# Swap by swap: a minibinder against ribonuclease P protein component

The target was ribonuclease P protein component: MRLARKFSMTRHAEFSTVRQHGQAKGGPYLVLSTLGDEKLPHHKAGVIVTRKVGNAVTRNRLRRRIHHIQAKHLDSIQGKRYIVTILRWRAPEATFEQLEHDWLKQARRLGILQPAAPPEHNPSSQP

The starting minibinder was: SLLKIVERMYDLAKEEMGGEDLDNVFSDKTFDVMERVAEKVAKEEGMSPEQYLNAYFAFLLYFAFGPNSESYLSAVKDLEDDEAEEQ

Computed backbone of the complex, before any changes:
């Protein structure tokens, strides 16, 4: 299974570009960063997790959970963009639901999540 | 302050890497240098294990986003606010 590798950021230029021009928001378990890029065929995701977070098994499980969250909410992730998740050392202590909540909160603050209709539709029925 | 400590860590890491490999990023060699430098500074500063882990994460953000980015400063402040809650 190499779907995560296809969507992974591994190139120097990709990380350097997000570093210089991206926006970021931090939460209790992670920091999320994003940058739009019209040259991308689809979004690309990177997960940065240092050895301080855990051993290789733990780090790979966290990467899989982040990719699972992104896949679960794929219809809400709009546009051609880089999305980088940087895990804090407390991330292994989180349940999946806590990690998902943190990720979605930061993603909403960064404008990554684009539902089909804006929230201002609550007072009105959709046509 | 945490920002001053991280700046010292980055300066030492940059010196060890010659500055040429800092444009990107998270190779095993870079992580080895970051860990060695962070451990050295943490021992000199007398950090607790929790202080070290927090300083290392701030160092990672500094290295990833650069020293003057609003992204780095905002993310660090968000993390510090979370720790102050003690919940």
């Amino acid at each position: 299974m190499r779907l995560a590798r296809k969507f992974s950021m591994t190139r120097h230029a990709e990380f350097s570009t997000v570093r210089q021009h991206g926006q970021a928001k931090g939460g209790p378990y992670l920091v999320l960063s994003t940058l739009g890029d019209e040259k991308l065929p689809h979004h690309k995701a990177g997960v940065i997790v240092t050895r301080k977070v855990g051993n290789a098994v733990t780090r790979n499980r966290l990467r899989r959970r982040i990719h699972h969250i992104q896949a679960k909410h794929l219809d809400s992730i709009q546009g051609k963009r880089y999305i980088v998740t940087i895990l804090r050392w407390r991330a292994p202590e989180a349940t999946f639901e806590q990690l998902e909540h943190d990720w979605l909160k930061q993603a909403r603050r960064l404008g990554i999540l684009q539902p089909a209709a804006p929230p201002e539709h609550n007072p009105s029925s959709q046509p | 302050s945490l920002l001053k400590i991280v700046e010292r860590m980055y300066d030492l890491a940059k010196e060890e890497m010659g500055g040429e490999d800092l444009d990107n990023v998270f190779s095993d060699k870079t992580f080895d240098v970051m860990e060695r430098v962070a451990e050295k500074v943490a021992k000199e500063e007398g950090m607790s294990p929790e202080q070290y882990l927090n300083a290392y994460f701030a160092f990672l953000l500094y290295f990833a986003f650069g020293p003057n980015s609003e992204s780095y400063l905002s993310a660090v402040k968000d993390l510090e606010d979370d720790e102050a809650e003690e919940q």

All structures and binding changes described here were computed by a model, and none was measured.

## Helices 2 and 3 and the target's strands

Variant p.Tyr10Trp/p.Asn54Phe/p.Phe57Trp behaved in the model as a compromised binder relative to the starting design, which remained the parent (the best design so far). In the parent, Phe57 rested against target Val31, Ile86, Leu87 and Arg88, Asn54 hydrogen-bonded to target Trp89, and Tyr10 grazed target Arg19. The variant could not be placed reliably, so crowding by the larger rings was only a possible cause.

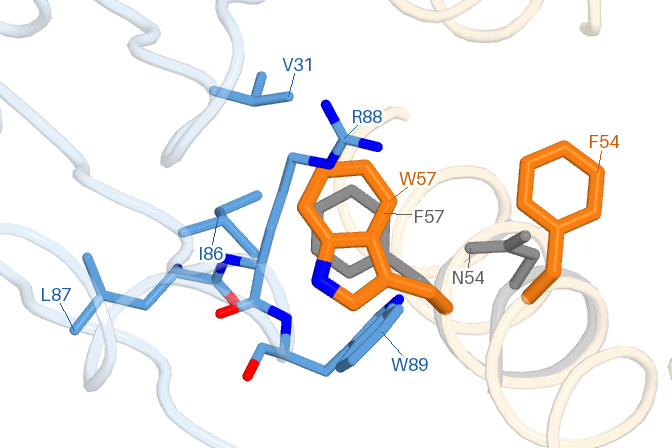
p.Phe57Trp and p.Asn54Phe overlaid on the parent's pose near target Val31, Ile86 and Trp89, with old side chains gray, new ones orange and target residues blue. Only one of the repeated predictions is pictured each time, with dashes for its possible hydrogen bonds; the discussion ignores those that don't recur across predictions.

The binder bearing p.Glu39His was predicted to perform like the parent, and the swap was not kept. Glu39 in helix 2 had formed a salt bridge with target Lys52, whereas histidine found no lasting partner. That bridge seemed dispensable, perhaps because binder Glu35, Tyr52 and Tyr56 also met the lysine.

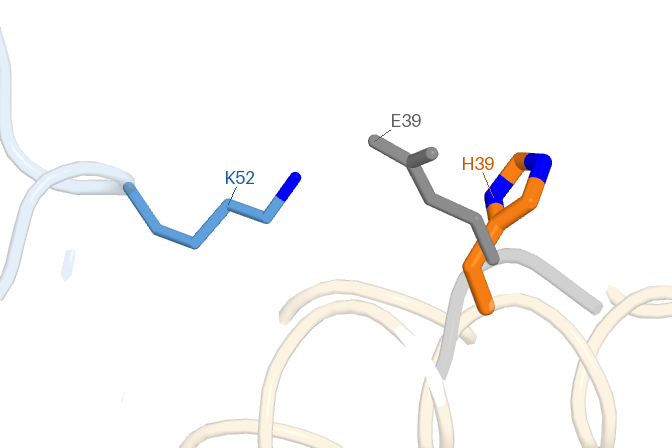
p.Glu39His beside target Lys52.

p.Phe57Pro/p.Ser74Ala/p.Leu79Ala appeared detrimental to predicted binding. It removed the Phe57 ring and shortened Leu79, both of which had leaned on target Val31 and Arg88, while Ser74 had only brushed target Ala24 and Lys25. No dependable pose emerged. Lost hydrophobic surface and a proline distorting helix 3 were both plausible explanations.

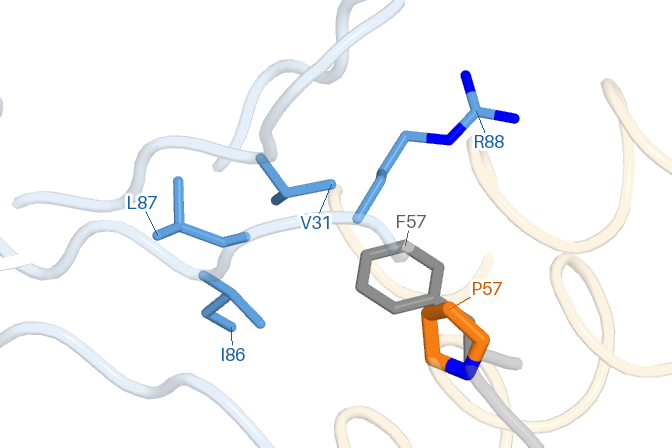
p.Phe57Pro overlaid on the parent's pose, with target Val31, Ile86, Leu87 and Arg88.

By the model's reckoning, the p.Ala64Ile variant was a far stronger binder than the parent, and it took over that role. Ala64 in helix 3 had hardly reached target Arg19. Isoleucine packed against target Ile48 and Ile86, and its backbone hydrogen-bonded to target Arg19. The larger, branched side chain probably covered a hydrophobic patch on the strands that a methyl group had left open.

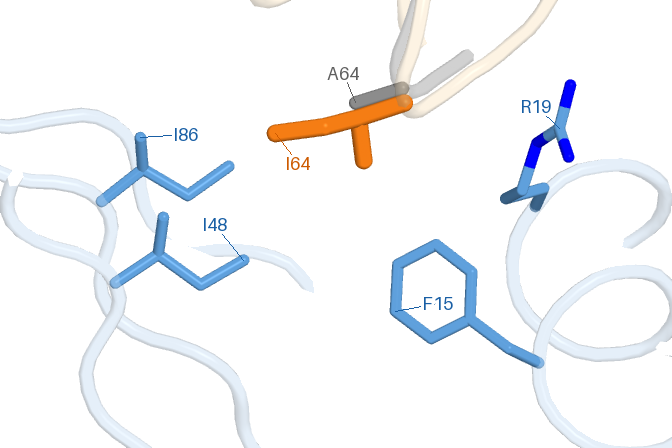
p.Ala64Ile among target Phe15, Arg19, Ile48 and Ile86.

Variant p.Phe31Glu/p.Phe63Ala/p.Ser71Ala behaved as an improved binder in the prediction and became the parent. Like the phenylalanine before it, Glu31 lay against target Thr50, but it also engaged target Arg51 through packing, a salt bridge and a hydrogen bond to that residue's backbone. Binder position 63 stayed marginal, and Ala71 kept touching target Gln23 while losing the serine's hydrogen bond to the target Gly22 backbone. The new charge pair was an appealing explanation, although the swaps came together.

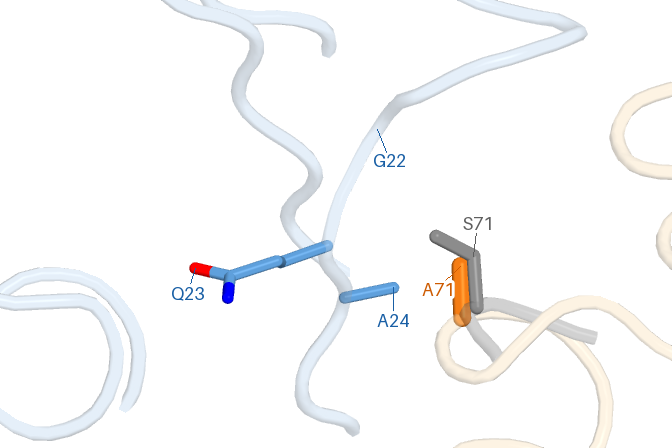
p.Ser71Ala with target Gly22, Gln23 and Ala24.

The binder bearing p.Asp21Phe/p.Leu61Val/p.Ser74Ile underperformed the parent in the model. Phe21 gave up a salt bridge to target Arg19, and the shorter Val61 reached target Ile86 but no longer Val31. Ile74 traded a hydrogen bond to the target Ala24 backbone for packing along target Ala24, Lys25 and Gly26. The whole binder also shifted, making the loss hard to assign.

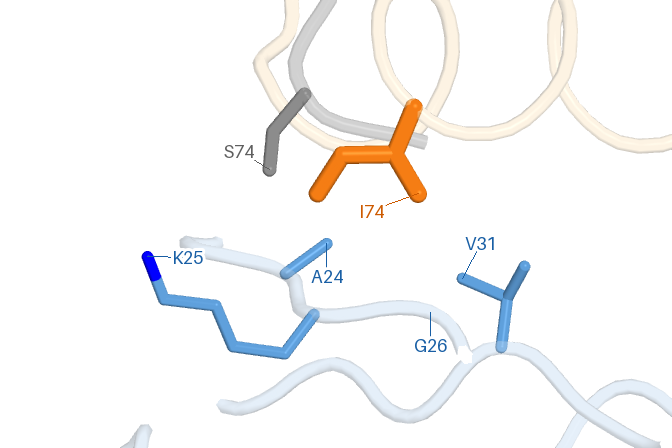
p.Ser74Ile with target Ala24, Lys25, Gly26 and Val31.

p.Asp28Glu appeared inconsequential for predicted binding, so the parent stayed. Asp28 had formed a salt bridge with target Arg51, which the longer glutamate only skimmed. Neighboring acids on helix 2 may have made this bridge redundant.

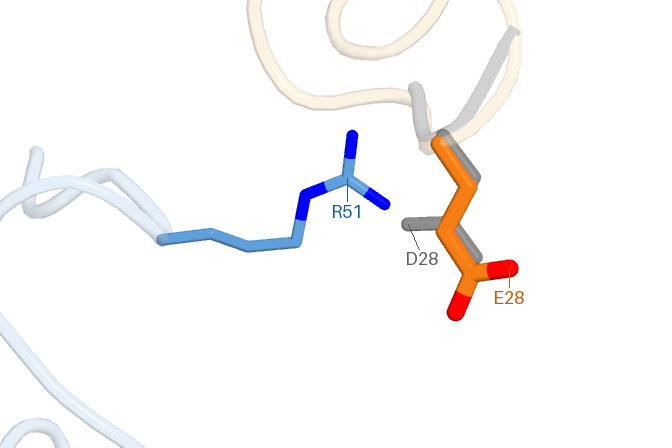
p.Asp28Glu beside target Arg51.

The model rated p.Asp28Glu/p.Leu53His/p.Phe57Tyr a weaker binder than the parent. His53 still lay on target Trp89, and Tyr57 retained the ring's packing while adding hydrogen bonds to the backbone of target Val31 and Ile86. Binder Glu50, however, lost contact with target Trp89. Since p.Asp28Glu alone had been neutral, suspicion fell on the other swaps. Burying polar groups can cost more in lost hydration than new hydrogen bonds repay.

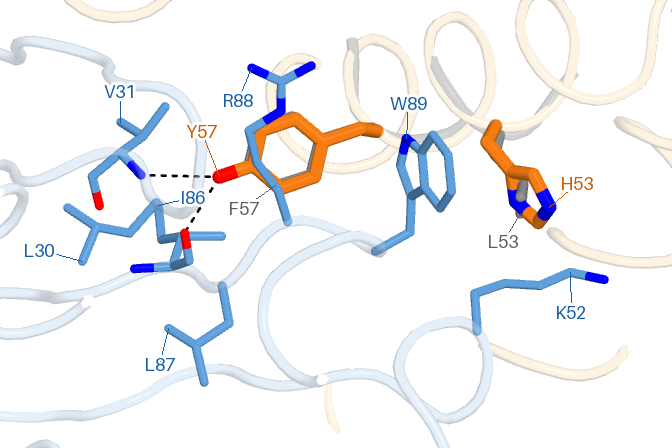
p.Phe57Tyr and p.Leu53His with target Val31, Ile86, Arg88 and Trp89.

## The binder's loop and the end of helix 4

Variant p.Asp23Ser/p.Phe26Pro/p.Asp82Ala was modelled as an improved binder and was carried forward. In the loop, Ser23 lost a faint contact with target Arg19, and Pro26 only grazed target Ile48, where phenylalanine had covered both it and target Phe15. In helix 4, Asp82 had scarcely met target Arg88, whereas Ala82 settled against target Gly27 and Pro28. Binder Glu83 also gained a salt bridge to target Arg90. These gains, or a loop stiffened by proline, may have outweighed the lost packing.

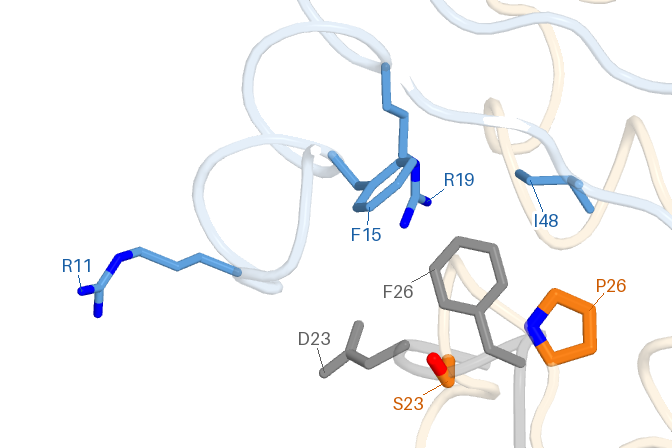
p.Phe26Pro and p.Asp23Ser near target Phe15, Arg19 and Ile48.

The binder bearing p.Glu83Trp was predicted to outperform the parent and replaced it. Glu83 had bridged to target Arg88 and Arg90, yet tryptophan merely brushed the former, so its own contacts did not explain the gain. The benefit may have been indirect, since target Arg88 picked up a salt bridge from binder Glu86 and a hydrogen bond from binder Asn54.

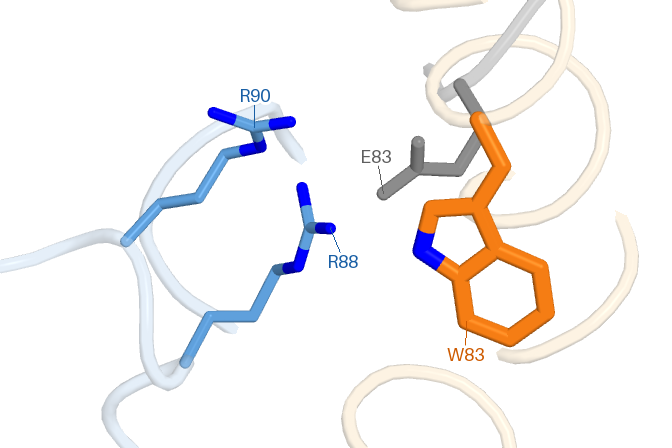
p.Glu83Trp with target Arg88 and Arg90.

p.Glu86Asn appeared to harm computed binding. In this parent, Glu86 paired with target Arg88 and Arg90, but the shorter, neutral asparagine held neither. Binder Asn54 also let go of target Arg88, as did binder Asp78 of target Gly26. An acid able to reach these arginines seemed to matter.

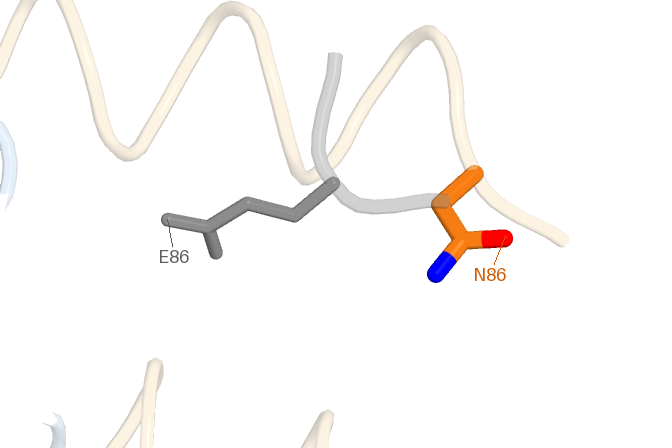
p.Glu86Asn with the parent overlaid on the variant's pose and no target residue near enough to draw.

## Aromatic contacts and the surrounding charges

By the model's reckoning, p.Phe65His made a far weaker binder than the parent. Phe65 had packed against target Ala24, Ser33 and Ile86, while histidine offered only a hydrogen bond to that serine. Binder Glu86 also lost its bridge to target Arg88. A smaller, polar ring was apparently a poor cover for this largely nonpolar surface.

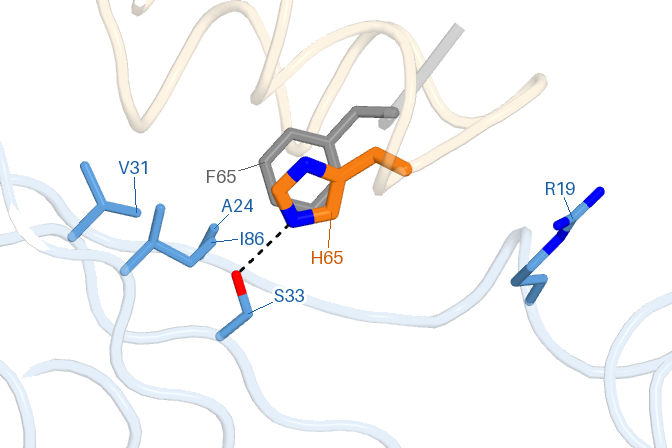
p.Phe65His with target Ala24, Ser33 and Ile86.

Variant p.Asn24Gly/p.Glu35Lys/p.Phe57His behaved in the model as a severely compromised binder. Asn24 had hydrogen-bonded to the backbone of target Phe15 and Ser16, Glu35 had paired with target Arg51, and Phe57 had covered the patch around target Val31. The variant had no trustworthy pose. A looser loop, a positive charge facing target Arg51 and Lys52, and a more polar ring could each have contributed.

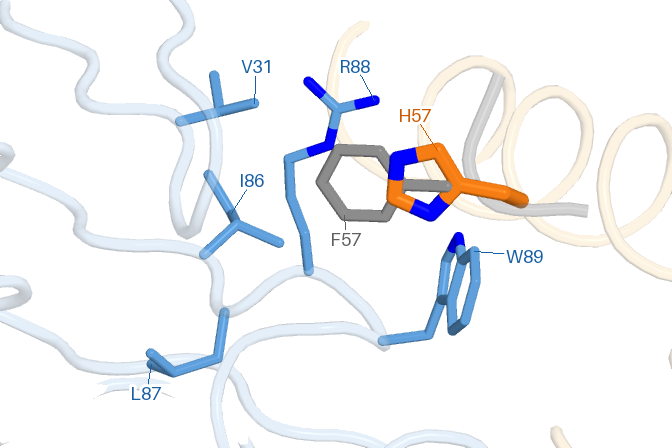
p.Phe57His with target Val31, Ile86, Leu87, Arg88 and Trp89.

The binder bearing p.Leu60Ala/p.Leu79Gly/p.Glu86Asp fell far short of the parent in predicted binding. Every swap shortened a side chain. Ala60 hardly reached target Thr50, Gly79 abandoned target Val31 and Arg88, and Asp86 kept its charge but lost the bridges to target Arg88 and Arg90. Lost reach was the likely common problem, and glycine may also have loosened helix 4.

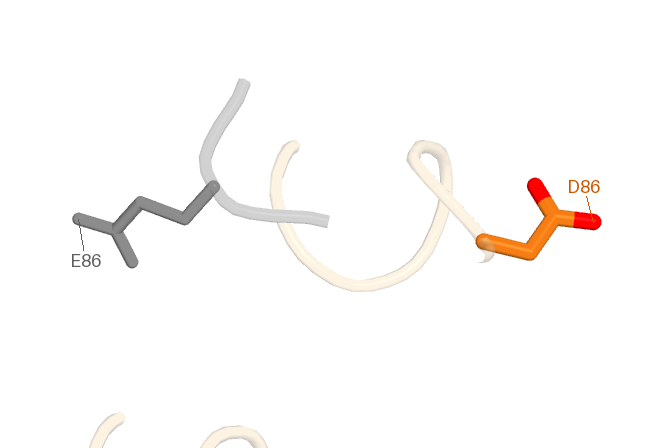
p.Glu86Asp with the parent overlaid on the variant's pose and no target residue within drawing range.

## Facing target Thr50, Arg51 and Lys52

p.Glu31Asp/p.Tyr56Leu/p.Leu61Phe appeared highly detrimental to modelled binding. In the parent, Glu31 gripped target Arg51, Tyr56 lay along target Lys52, and Leu61 fitted against target Val31 and Ile86. With no reliable pose for the variant, the effects of a shorter acid, a missing ring and extra bulk could not be separated.

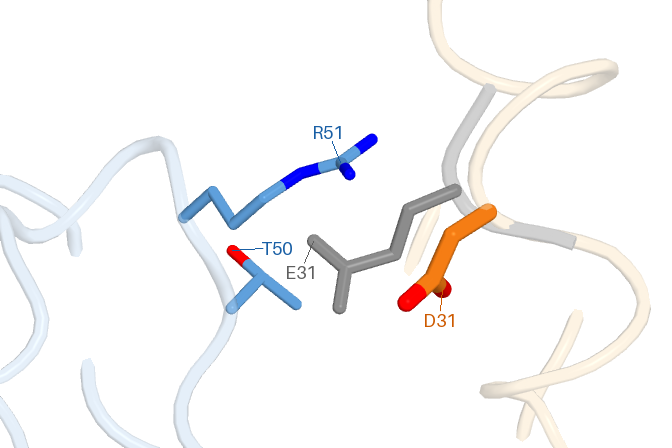
p.Glu31Asp overlaid on the parent's pose beside target Thr50 and Arg51.

The model judged the p.Tyr56Glu variant a much weaker binder than the parent. Glutamate still touched target Lys52 and even formed a salt bridge with it, as did binder Glu35. Elsewhere, though, binder Ile64 came off target Ile48, and binder Glu86 lost its bridge to target Arg88 and its packing on target Arg90. The tyrosine may have helped seat the whole binder in a way that a local charge pair could not.

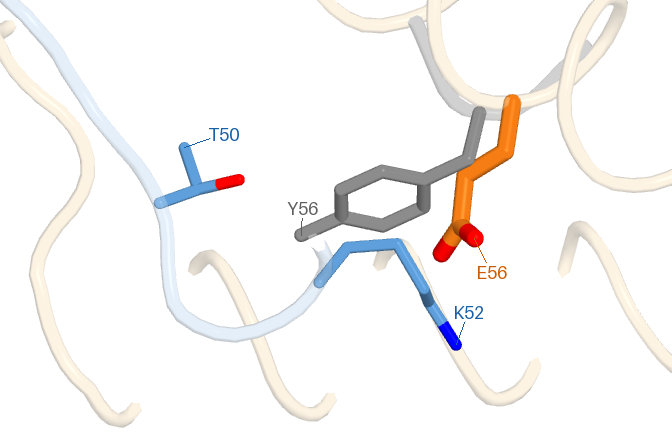
p.Tyr56Glu with target Thr50 and Lys52.

Variant p.Glu31Val behaved as a badly compromised binder in the prediction. Valine only grazed target Arg51, losing the glutamate's salt bridge, its hydrogen bond to the target backbone and its packing on target Thr50. No other contact changes accompanied this single swap, which suggested that the site needed a long, acidic side chain.

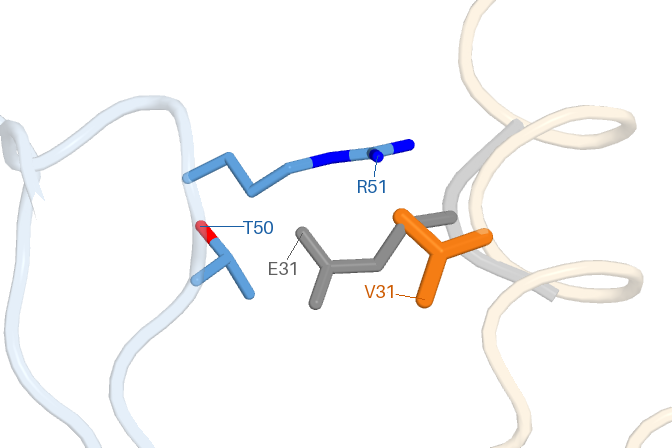
p.Glu31Val with target Thr50 and Arg51.

## The helix 3 face and the interface rim

The binder bearing p.Leu53Gln/p.Phe57Val/p.Ile64Thr was predicted to underperform the parent by a wide margin. The original side chains formed a hydrophobic strip, with Leu53 on target Trp89, Phe57 around target Val31, and Ile64 on target Ile48 and Ile86. The model found no convincing placement for the variant, plausibly because that strip had become smaller and more polar.

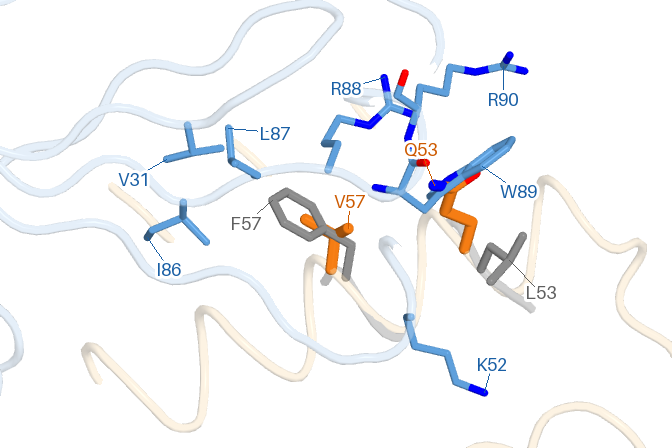
p.Phe57Val and p.Leu53Gln overlaid on the parent's pose near target Val31, Ile86 and Trp89.

p.Asn24Trp/p.Tyr52Leu/p.Ala71Thr appeared unfavorable for predicted binding. Trp24 packed against target Phe15 and Ser16 and hydrogen-bonded to the serine, but lacked the asparagine's bonds to their backbone. Leu52 lost the tyrosine's hydrogen bond and packing with target Lys52, while position 71 moved from target Gln23 to Gly22, bonding to its backbone. Binder Phe65 and Ala75 also lost some packing, and the new contacts apparently did not cover these losses.

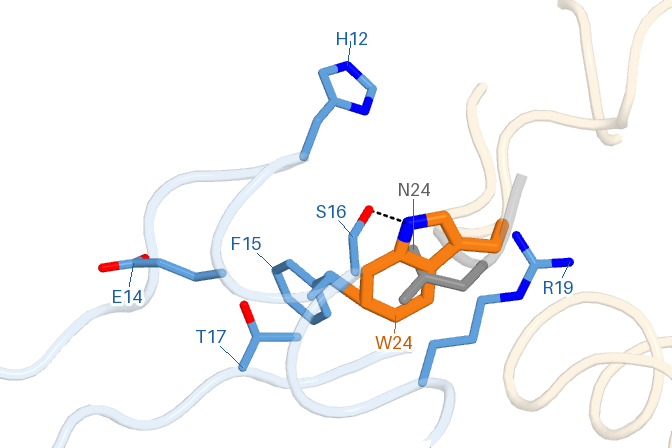
p.Asn24Trp with target His12, Phe15, Ser16 and Arg19.

## What this target wants at the interface

The best design overall was the parent established by p.Glu83Trp: SLLKIVERMYDLAKEEMGGEDLSNVPSDKTEDVMERVAEKVAKEEGMSPEQYLNAYFAFLLYAIFGPNSEAYLSAVKDLEDAWAEEQ

It carried p.Asp23Ser/p.Phe26Pro/p.Phe31Glu/p.Phe63Ala/p.Ala64Ile/p.Ser71Ala/p.Asp82Ala/p.Glu83Trp and was predicted to bind far better than the start, with a confidently modelled interface.

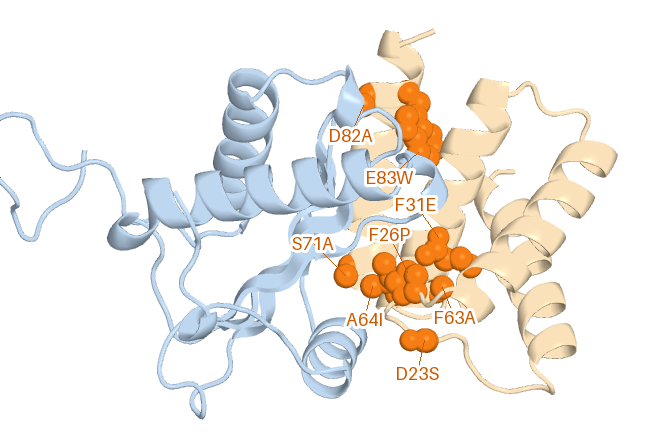
The final complex, with the target pale blue, the binder pale orange and side chains that differ from the start as orange spheres.

The predictions favored a hydrophobic binder face over target Val31, Ile48 and Ile86. Single swaps supported isoleucine at binder position 64 and phenylalanine at 65. Leu53, Phe57, Leu60, Leu61 and Leu79 completed the binder's nonpolar surface, although their support came only from combined swaps.

Around that face, the predictions favored acids long enough to reach the target's arginines, chiefly binder Glu31 for target Arg51 and binder Glu86 for target Arg88 and Arg90. Beside target Lys52, they preferred tyrosine to glutamate at binder position 56. Less directly, they supported the hydrogen bonds of binder Tyr52 and Asn24.

Salt bridges were not equally valuable, since those from binder positions 28, 39 and 83 could be given up without a predicted penalty. The model disfavored shrinking the hydrophobic face, making it more polar, shortening or neutralizing the key glutamates, and replacing a well-seated aromatic ring for the sake of a hydrogen bond or charge pair.